Designing a nanobody against a CASTOR ACT domain-containing protein

A surface rich in lysine and arginine poses a double problem: these side chains end in positive charges that favor water or an acidic partner, yet their long stems are hydrocarbon. The site on this target, a CASTOR ACT domain-containing protein, mixes such residues with a few nonpolar ones across helix, strand and loop.

Target sequence: MNPEDLLINAKAYLWKESFAIIKSDKIPNSAFCVIKDKDETTVIIDQNRLKDIPIKESEKNWKIITLDIIFPMDTIGILSKISGCLAEKGIPIMAISAYSRDHFLIRKNDTRRAVRALELIGITVS

Starting nanobody: DVQLVESGGGLVNPGGSLRLSCAASGRTISDYSMGWFRQAPGKEREFVVAIDNDGDTKDAVSLEGRFTISRDNAKNTVYLQINSLRPEDTAVYYCASENRPYYDTSGDESDYDYWGQGTLVTVSS

This is the structural model for those sequences.
């Protein structure tokens, strides 16, 4: 299956919140995403919910676009297509593949360009 | 319907200060980027300053910080503080609200669908 065909009329949504990516030993219940690897714990969280969290390092002003489509697990090339589309526009991203949906973190200042780029390939962003 | 009504314009001396207001109805301005633009006689409309839902601001680099945007969410009102006024600041000033919530500022007037009637600021020469 061609990933461009699967993305036509696909839906995505832009989260209202701005997010921080932090290094922290504490995992807050309100975290959007937690990655615990061999060296550190990374937490992605609404940047307005940082109170009382011990923060080693932080990067603020990220936005999240969620691709609100559940693809079959064996679907190939969706992440590659989206990241390639945004890369052609010079938009750096961090991609997070969850069980059902993909999420794309983008710098806040790139939001308008990212939304427009996704709309050009047929994705409706709300 | 979204409506934006500017006020506070008038005649001012060079070096003076002025605060413009933009009262909004028909939407909650805290969910959108709001901007100020201006149009001097015989010139194209130009970006002045914008504020987004997080309170982050963007201003036109050529204005060197003399223009400050703020808002009062309880009054659903946006303000433009203009300091150190110069004769070249004479223009009609417009308040604008973005098409949809991008949650980011923009200096591009095509990103704004809703515009006020404008308020005239005249700086004596």
């Amino acid at each position: 299956m061609n990933p461009e065909d699967l993305l036509i009329n696909a839906k995505a949504y832009l989260w209202k919140e701005s997010f921080a990516i932090i290094k922290s030993d504490k995992i807050p219940n309100s975290a959007f995403c937690v990655i615990k690897d061999k060296d550190e714990t990374t937490v992605i969280i609404d940047q307005n919910r940082l109170k009382d969290i011990p923060i080693k390092e932080s990067e603020k002003n990220w936005k999240i676009i969620t691709l609100d489509i559940i693809f079959p697990m064996d679907t190939i090339g969706i992440l590659s297509k989206i990241s390639g589309c945004l890369a052609e526009k010079g938009i750096p991203i961090m991609a997070i593949s969850a069980y059902s949906r993909d999420h794309f973190l983008i710098r806040k200042n790139d939001t308008r360009r990212a939304v427009r780029a996704l709309e050009l390939i047929g994705i409706t962003v709300s | 319907d979204v409506q934006l009504v500017e006020s506070g314009g008038g005649l001012v001396n060079p070096g003076g200060s002025l605060r413009l207001s933009c009262a909004a109805s028909g939407r909650t301005i805290s969910d959108y980027s709001m901007g100020w633009f201006r149009q001097a006689p015989g010139k194209e409309r130009e970006f002045v300053v914008a504020i987004d839902n997080d309170g982050d601001t963007k201003d036109a680099v050529s204005l060197e910080g003399r223009f400050t945007i703020s808002r009062d969410n309880a009054k659903n009102t946006v303000y433009l503080q203009i300091n150190s006024l110069r004769p070249e600041d004479t223009a009609v000033y417009y308040c604008a609200s973005e098409n949809r919530p991008y949650y980011d500022t923009s200096g591009d007037e095509s990103d704004y669908d809703y515009w006020g009637q404008g308020t005239l600021v005249t700086v004596s020469s």

All structures and outcomes here are computed, so every statement about binding is a prediction from a modelled interface, not a measurement. Residues are numbered sequentially along each chain, without an antibody numbering scheme.

At the start, the nanobody's second binding loop, CDR2, gathers aspartates around target Lys108, while CDR3 reaches the target helix bearing Arg112, Val115 and Arg116. Each variant is made from, and compared with, the best design so far, called the reference. Substitutions are always in the binder.

1. Tyr103→Met replaces a CDR3 ring that rests against target Leu14, Trp15, Lys16 and Lys63. Predicted affinity increases greatly, and the variant becomes the reference. Met103 lies against target Leu14, Arg112 and Val115, while binder Tyr102 leaves Arg112 and Val115 for Leu14. Binder Arg100 also gains contact with target Val115, and binder Asn53 hydrogen-bonds to the backbone of target Lys16. A flexible, nonpolar side chain probably fits between strand and helix in a way that the rigid ring does not.

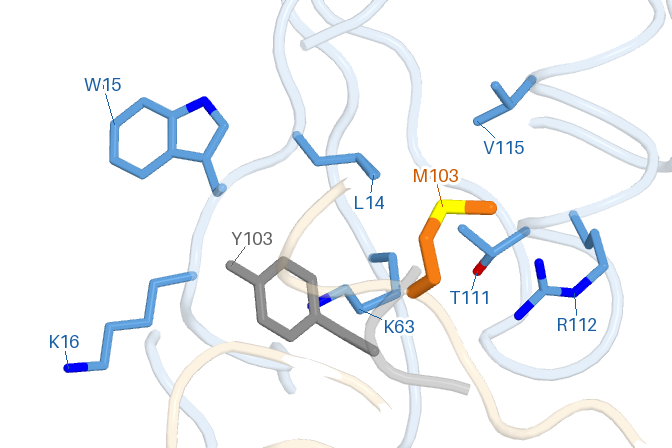
Tyr103→Met, with the old side chain in gray, the new one in orange and target residues, including Leu14, Lys16, Arg112 and Val115, in blue. Dashes in these pictures mark polar contacts in a single prediction; a bond that most other predictions lack is treated as absent in the text.

2. Asp56→Glu + Tyr102→Phe lengthens a CDR2 acid paired with target Lys108 and removes the hydroxyl from a CDR3 residue touching target Leu14, Trp15, Lys16 and Lys63. The pair is predicted to be harmless but no improvement, so the reference stays. Glu56 has no lasting partner, and Phe102 retains only Lys16. New hydrogen bonds, from binder Asn53 to target Lys108 and from binder Asp104 to the backbone of target Arg112, may offset the losses.

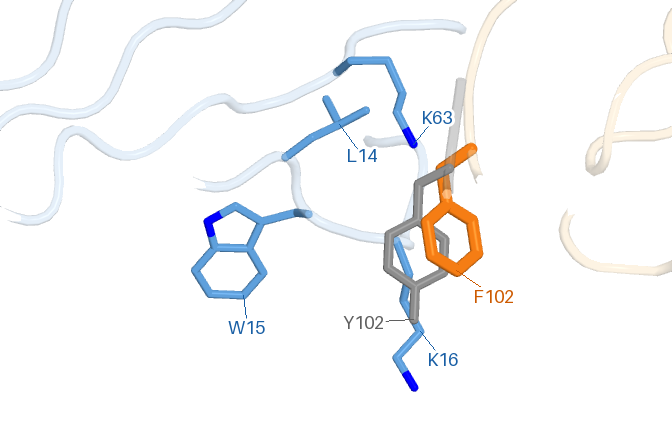
Tyr102→Phe beside target Leu14, Trp15, Lys16 and Lys63.

3. Asp52→Asn + Tyr102→Ile neutralizes another CDR2 partner of target Lys108 and puts a branched side chain in place of the ring lying on target Leu14, Trp15 and Lys16. The modelled interaction gets much weaker, and the variant is dropped. No reliable bound arrangement emerges. The lost charge, the lost flat ring or both could be responsible.

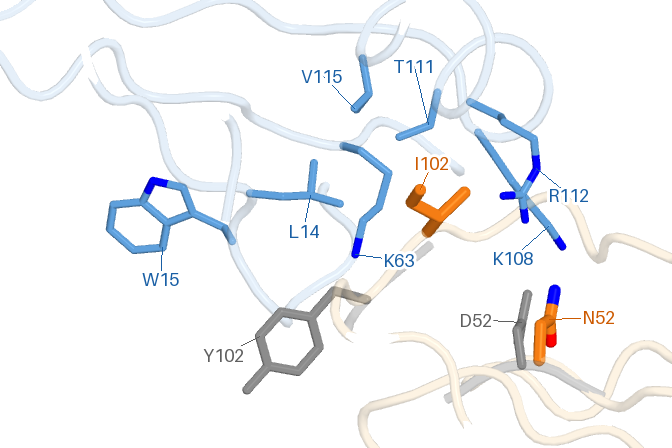
Asp52→Asn + Tyr102→Ile, with target residues including Leu14, Trp15, Lys63 and Lys108.

4. Glu98→Asp shortens a CDR3 acid that forms a salt bridge with target Arg112. Predicted affinity is about the same, and the reference is retained. Asp98 still reaches the arginine, although binder Arg100, Tyr102 and Met103 lose some packing. The position seems to accept either length as long as a carboxylate is present.

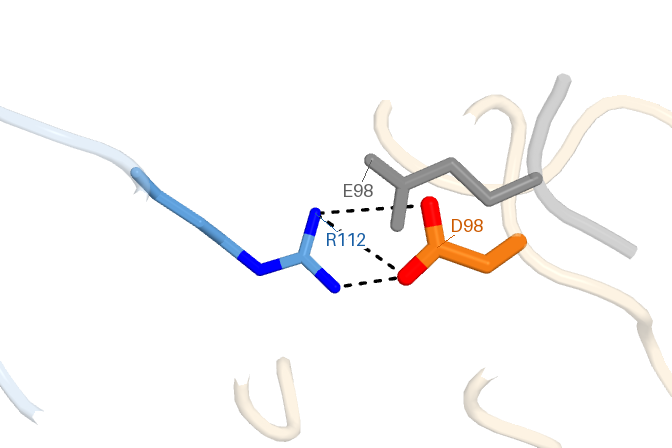
Glu98→Asp next to target Arg112.

5. Gly107→Ser adds a small polar side chain at a CDR3 position with no persistent target contact. This is expected neither to help nor to hurt, and it is not kept. Ser107 also finds no partner. Binder Asp104 loses its salt bridge to target Arg112, which suggests that this particular bridge is dispensable.

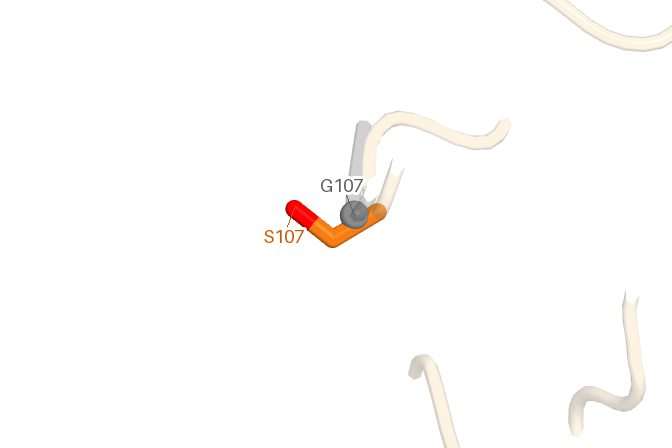
Gly107→Ser, with no target residue near enough to be shown.

6. Ser33→Ala + Asp56→Asn removes a CDR1 hydroxyl that has no regular target partner and neutralizes an acid bridged to target Lys108. The combination is expected to enhance affinity, and both substitutions enter the reference. Ala33 stays out of contact, and Asn56 only grazes target Asn61 and Lys108. The binder regroups around that lysine: Asp52 trades its salt bridge for packing, while Asn53 and the backbone of Tyr102 form hydrogen bonds to it. This arrangement may suit the lysine better than a crowd of mutually repelling acids, but neither substitution can be credited alone.

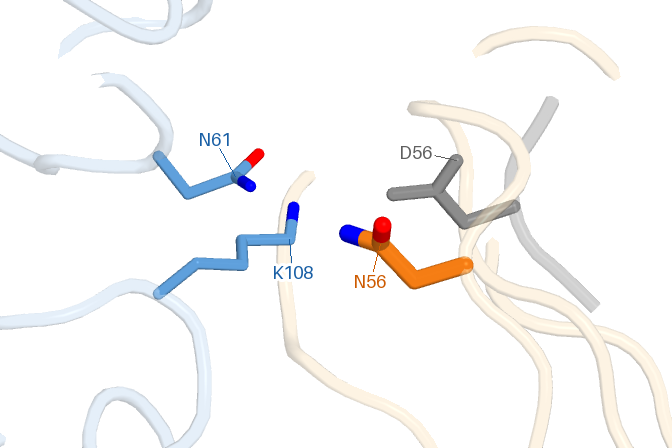
Asp56→Asn near target Asn61 and Lys108.

7. Asp104→Asn + Asp111→Leu removes two CDR3 charges. Binder Asp104 lies against target Lys108 and Asn109 and holds target Arg112 through hydrogen bonds and a salt bridge, while binder Asp111 pairs with target Arg112 and Arg116. Predicted affinity decreases sharply, and the reference stands. Asn104 keeps its packing and hydrogen-bonds to the target backbone, and Leu111 still touches Arg112, but their salt bridges are gone. Lost charge pairing is the likely cause. Variant 5 hints that the bridges from Asp111 matter more, though this pair cannot establish it.

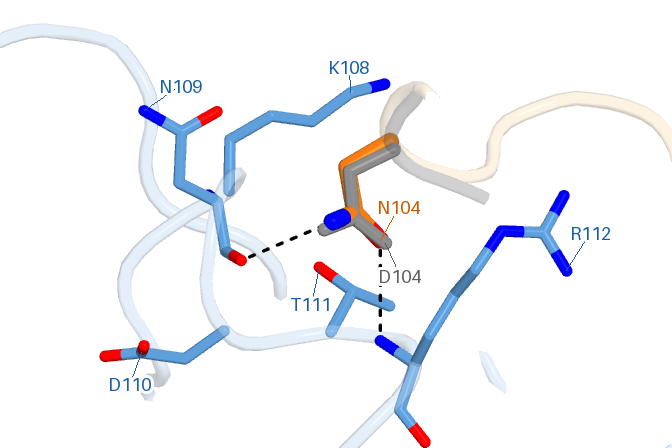
Asp104→Asn along the target stretch from Lys108 to Arg112.

8. Arg100→His + Asp104→Thr alters the same aspartate together with a CDR3 arginine that touches target Val115, pairs with Glu119 and hydrogen-bonds to the backbone of Val125. These substitutions are predicted to be very harmful and are discarded. His100 manages only a hydrogen bond to Glu119, while Thr104 keeps contact with target Lys108 and a bond from its own backbone to Arg112. Histidine probably lacks the reach and dependable charge of arginine, and threonine cannot stand in for a carboxylate, so either may contribute.

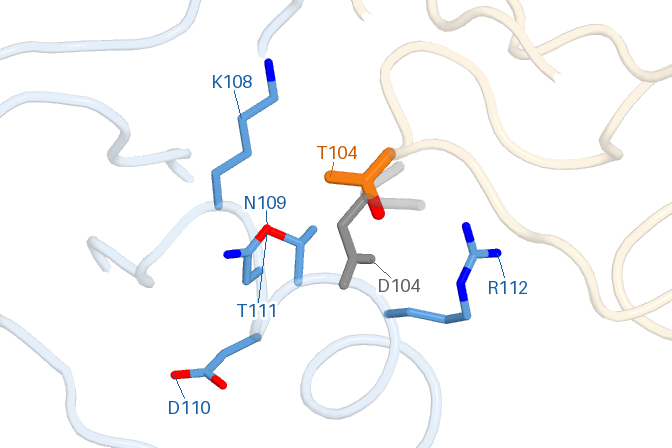
Asp104→Thr with target Lys108, Asn109, Asp110, Thr111 and Arg112.

9. Glu98→Ala + Gly107→Pro deletes an acid paired with target Arg112 and constrains the backbone at a glycine with no target partner. A large drop in predicted affinity follows, leaving the reference unchanged. The binder cannot be placed with confidence, so its new contacts are unknown. Losing the salt bridge is a plausible cause, but proline could also distort CDR3.

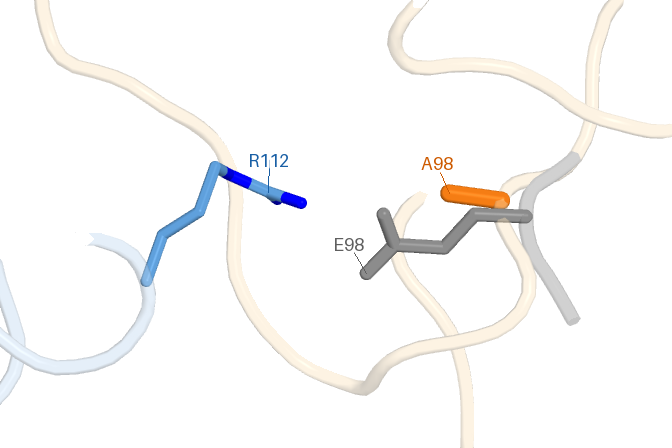
Glu98→Ala near target Arg112, with the variant superimposed on the reference pose.

10. Glu98→Ser + Tyr102→Glu removes the same partner of target Arg112 and puts an acid in place of the tyrosine, which now rests on target Lys16 and bonds through its backbone to Lys108. The pair is expected to hurt badly and is set aside. Again the model settles on no dependable complex. Net charge is unchanged, which suggests that an acid at a new position cannot make up for removing a well-placed acid and an aromatic ring.

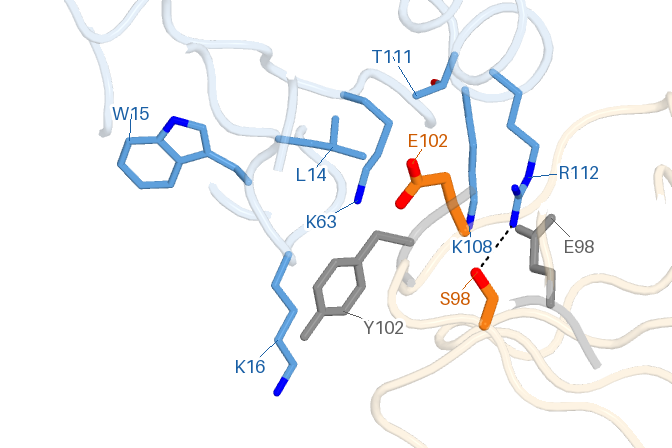
Glu98→Ser + Tyr102→Glu among target residues including Lys16, Lys63, Lys108 and Arg112.

11. Thr105→Phe installs a large ring at a CDR3 position that only brushes target Arg112. The modelled interaction gets weaker, so threonine stays. Phe105 makes just glancing contact with target Asn109 and Arg112. Binder Ser106 loses its packing against that arginine, and the backbone bond of binder Tyr102 moves from target Lys108 to Lys63. The ring apparently disturbs the loop without finding a surface to cover.

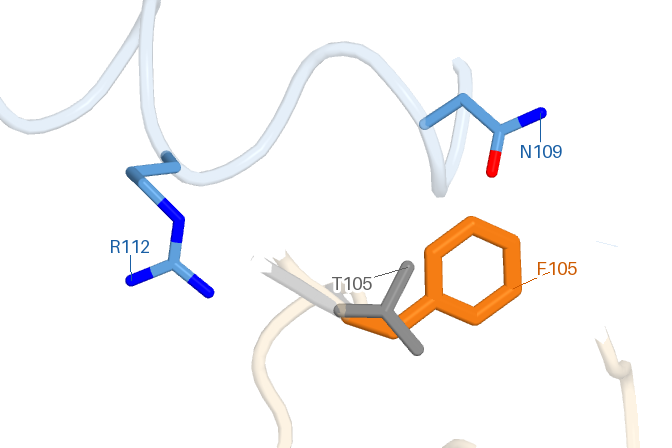
Thr105→Phe beside target Asn109 and Arg112.

12. Asp54→Leu puts hydrocarbon in place of a CDR2 acid that hydrogen-bonds to target Ser18 and pairs with Lys108. The substitution is expected to reduce affinity and is not carried forward. Leu54 leans on Ser18 but can make neither polar interaction. Binder Asp52 recovers its salt bridge to target Lys108, while binder Asn53 and Tyr102 lose their hydrogen bonds to it. Packing seems a poor replacement for the carboxylate here.

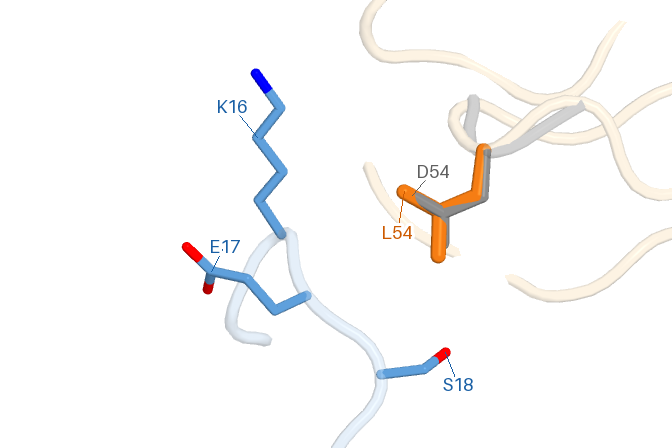
Asp54→Leu with target Lys16, Glu17 and Ser18, the earlier binder superimposed on the new pose.

13. Arg100→Tyr + Asp111→Phe exchanges two charged CDR3 residues for aromatic ones. The arginine engages target Val115, Glu119 and Val125, and the aspartate engages target Arg112 and Arg116. Predicted affinity decreases steeply, and the reference holds. The resulting complex is too uncertain for contacts to be read. Both rings remove complementary charges facing the target helix, a likely explanation that agrees with variants 7 and 8, although neither position is changed alone.

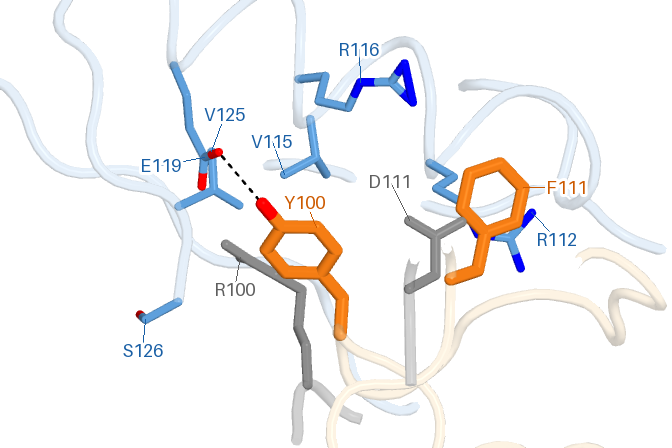
Arg100→Tyr + Asp111→Phe, with target residues including Arg112, Arg116, Glu119 and Val125.

14. Asp54→Asn keeps the size and polarity of the residue that meets target Ser18 and Lys108 but takes away its charge. This is predicted to be harmful, and aspartate is retained. Asn54 preserves the hydrogen bond to Ser18 and adds one to the backbone of target Lys16, but the salt bridge disappears and its neighbors rearrange as in variant 12. Since both a nonpolar residue and a close polar mimic fall short, the charge itself probably matters.

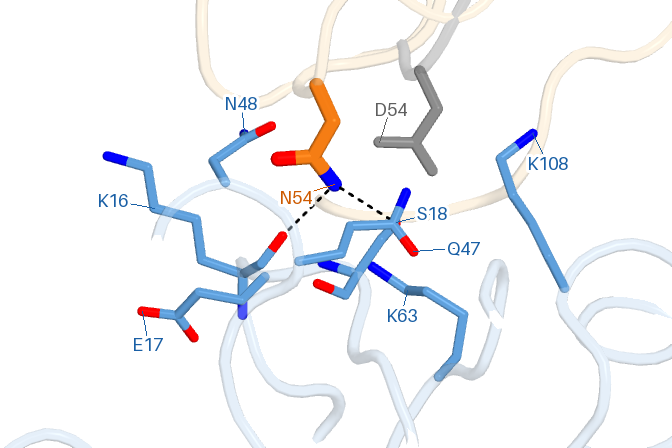
Asp54→Asn amid target residues including Lys16, Ser18 and Lys108.

15. Glu98→Lys reverses the charge of a side chain paired with target Arg112. The modelled interaction gets far weaker, and the variant is rejected. No trustworthy binding geometry is found, but repulsion between lysine and arginine is a reasonable inference. Every variant lacking an acid at position 98 fares poorly, and here no second substitution shares the blame.

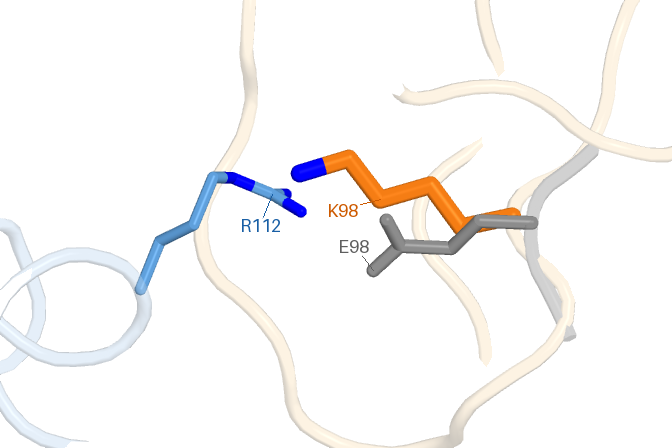
Glu98→Lys near target Arg112, with the variant overlaid on the reference pose.

16. Pro101→Lys + Met103→Leu replaces a CDR3 proline in light contact with target Leu14 and the methionine lying against target Thr111, Arg112 and Val115. Together they are expected to hurt, and neither is kept. Lys101 stays marginal, Leu103 gains Leu14 but loses Val115, and binder Asp104 loses its salt bridge to target Arg112. Branched leucine may fit the helix less well, or lysine may loosen the loop and add unwelcome positive charge.

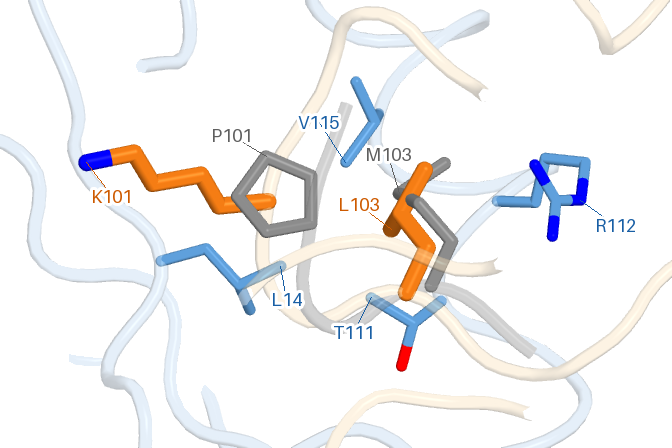
Pro101→Lys + Met103→Leu with target Leu14, Thr111, Arg112 and Val115.

17. Glu98→Asp + Thr105→Pro shortens the acid bridged to target Arg112 and places proline where threonine skims that same arginine. Predicted affinity increases, and this variant becomes the reference. Asp98 keeps the bridge, Pro105 scarcely meets target Asn109 and Arg112, and binder Asp52 regains its salt bridge to target Lys108. Contacts at the substituted positions do not explain the gain. Because Glu98→Asp made little difference in variant 4, proline may be steadying a useful loop shape, but that comparison used an earlier reference and the two substitutions could act together.

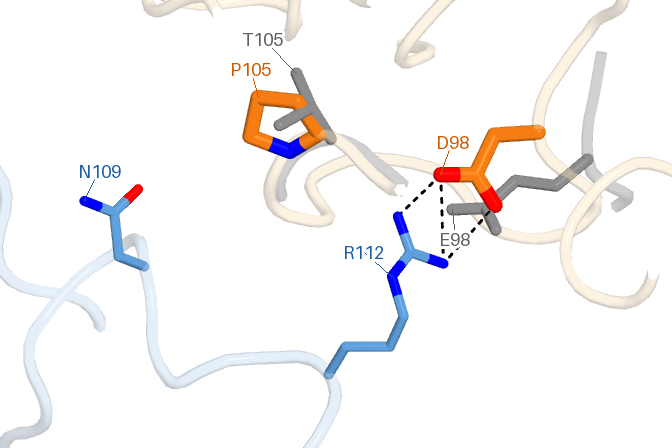
Glu98→Asp + Thr105→Pro beside target Asn109 and Arg112.

Variant 17 is the best design overall. It carries Ser33→Ala + Asp56→Asn + Glu98→Asp + Tyr103→Met + Thr105→Pro, its interface is modelled with confidence, and its predicted binding is far stronger than that of the starting nanobody.

Final sequence: DVQLVESGGGLVNPGGSLRLSCAASGRTISDYAMGWFRQAPGKEREFVVAIDNDGNTKDAVSLEGRFTISRDNAKNTVYLQINSLRPEDTAVYYCASDNRPYMDPSGDESDYDYWGQGTLVTVSS

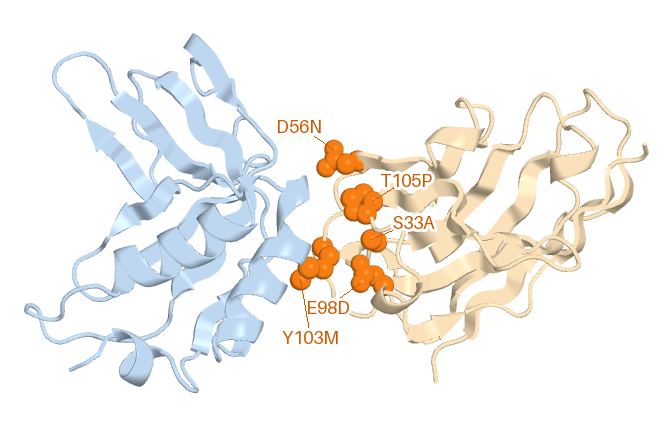
The whole final complex, with the target in pale blue, the binder in pale orange and the side chains that differ from the start as orange spheres.

Against this target, the predictions favor precisely placed acids around a small nonpolar contact. Target Arg112 and Arg116 are best met by an acid of either length at binder position 98, together with Asp104 and Asp111. Target Lys108 is served by binder Asp54, supported by Asp52 and Asn53, whereas position 56 needs no charge. Binder Arg100 supplies a long, positive side chain for target Glu119 and the backbone of Val125. Among these charges, the evidence is most direct at positions 54 and 98, since 52, 100, 104 and 111 change only in pairs.

For packing, the predictions favor flexible methionine at binder position 103 against target Thr111, Arg112 and Val115, and probably an aromatic ring at 102 against target Lys16. Proline appears to suit the peripheral position 105. They argue against a bulky ring there, against neutralizing Asp54, against removing or reversing the charge at 98, and against trading the charged residues that face the target helix for hydrophobic ones.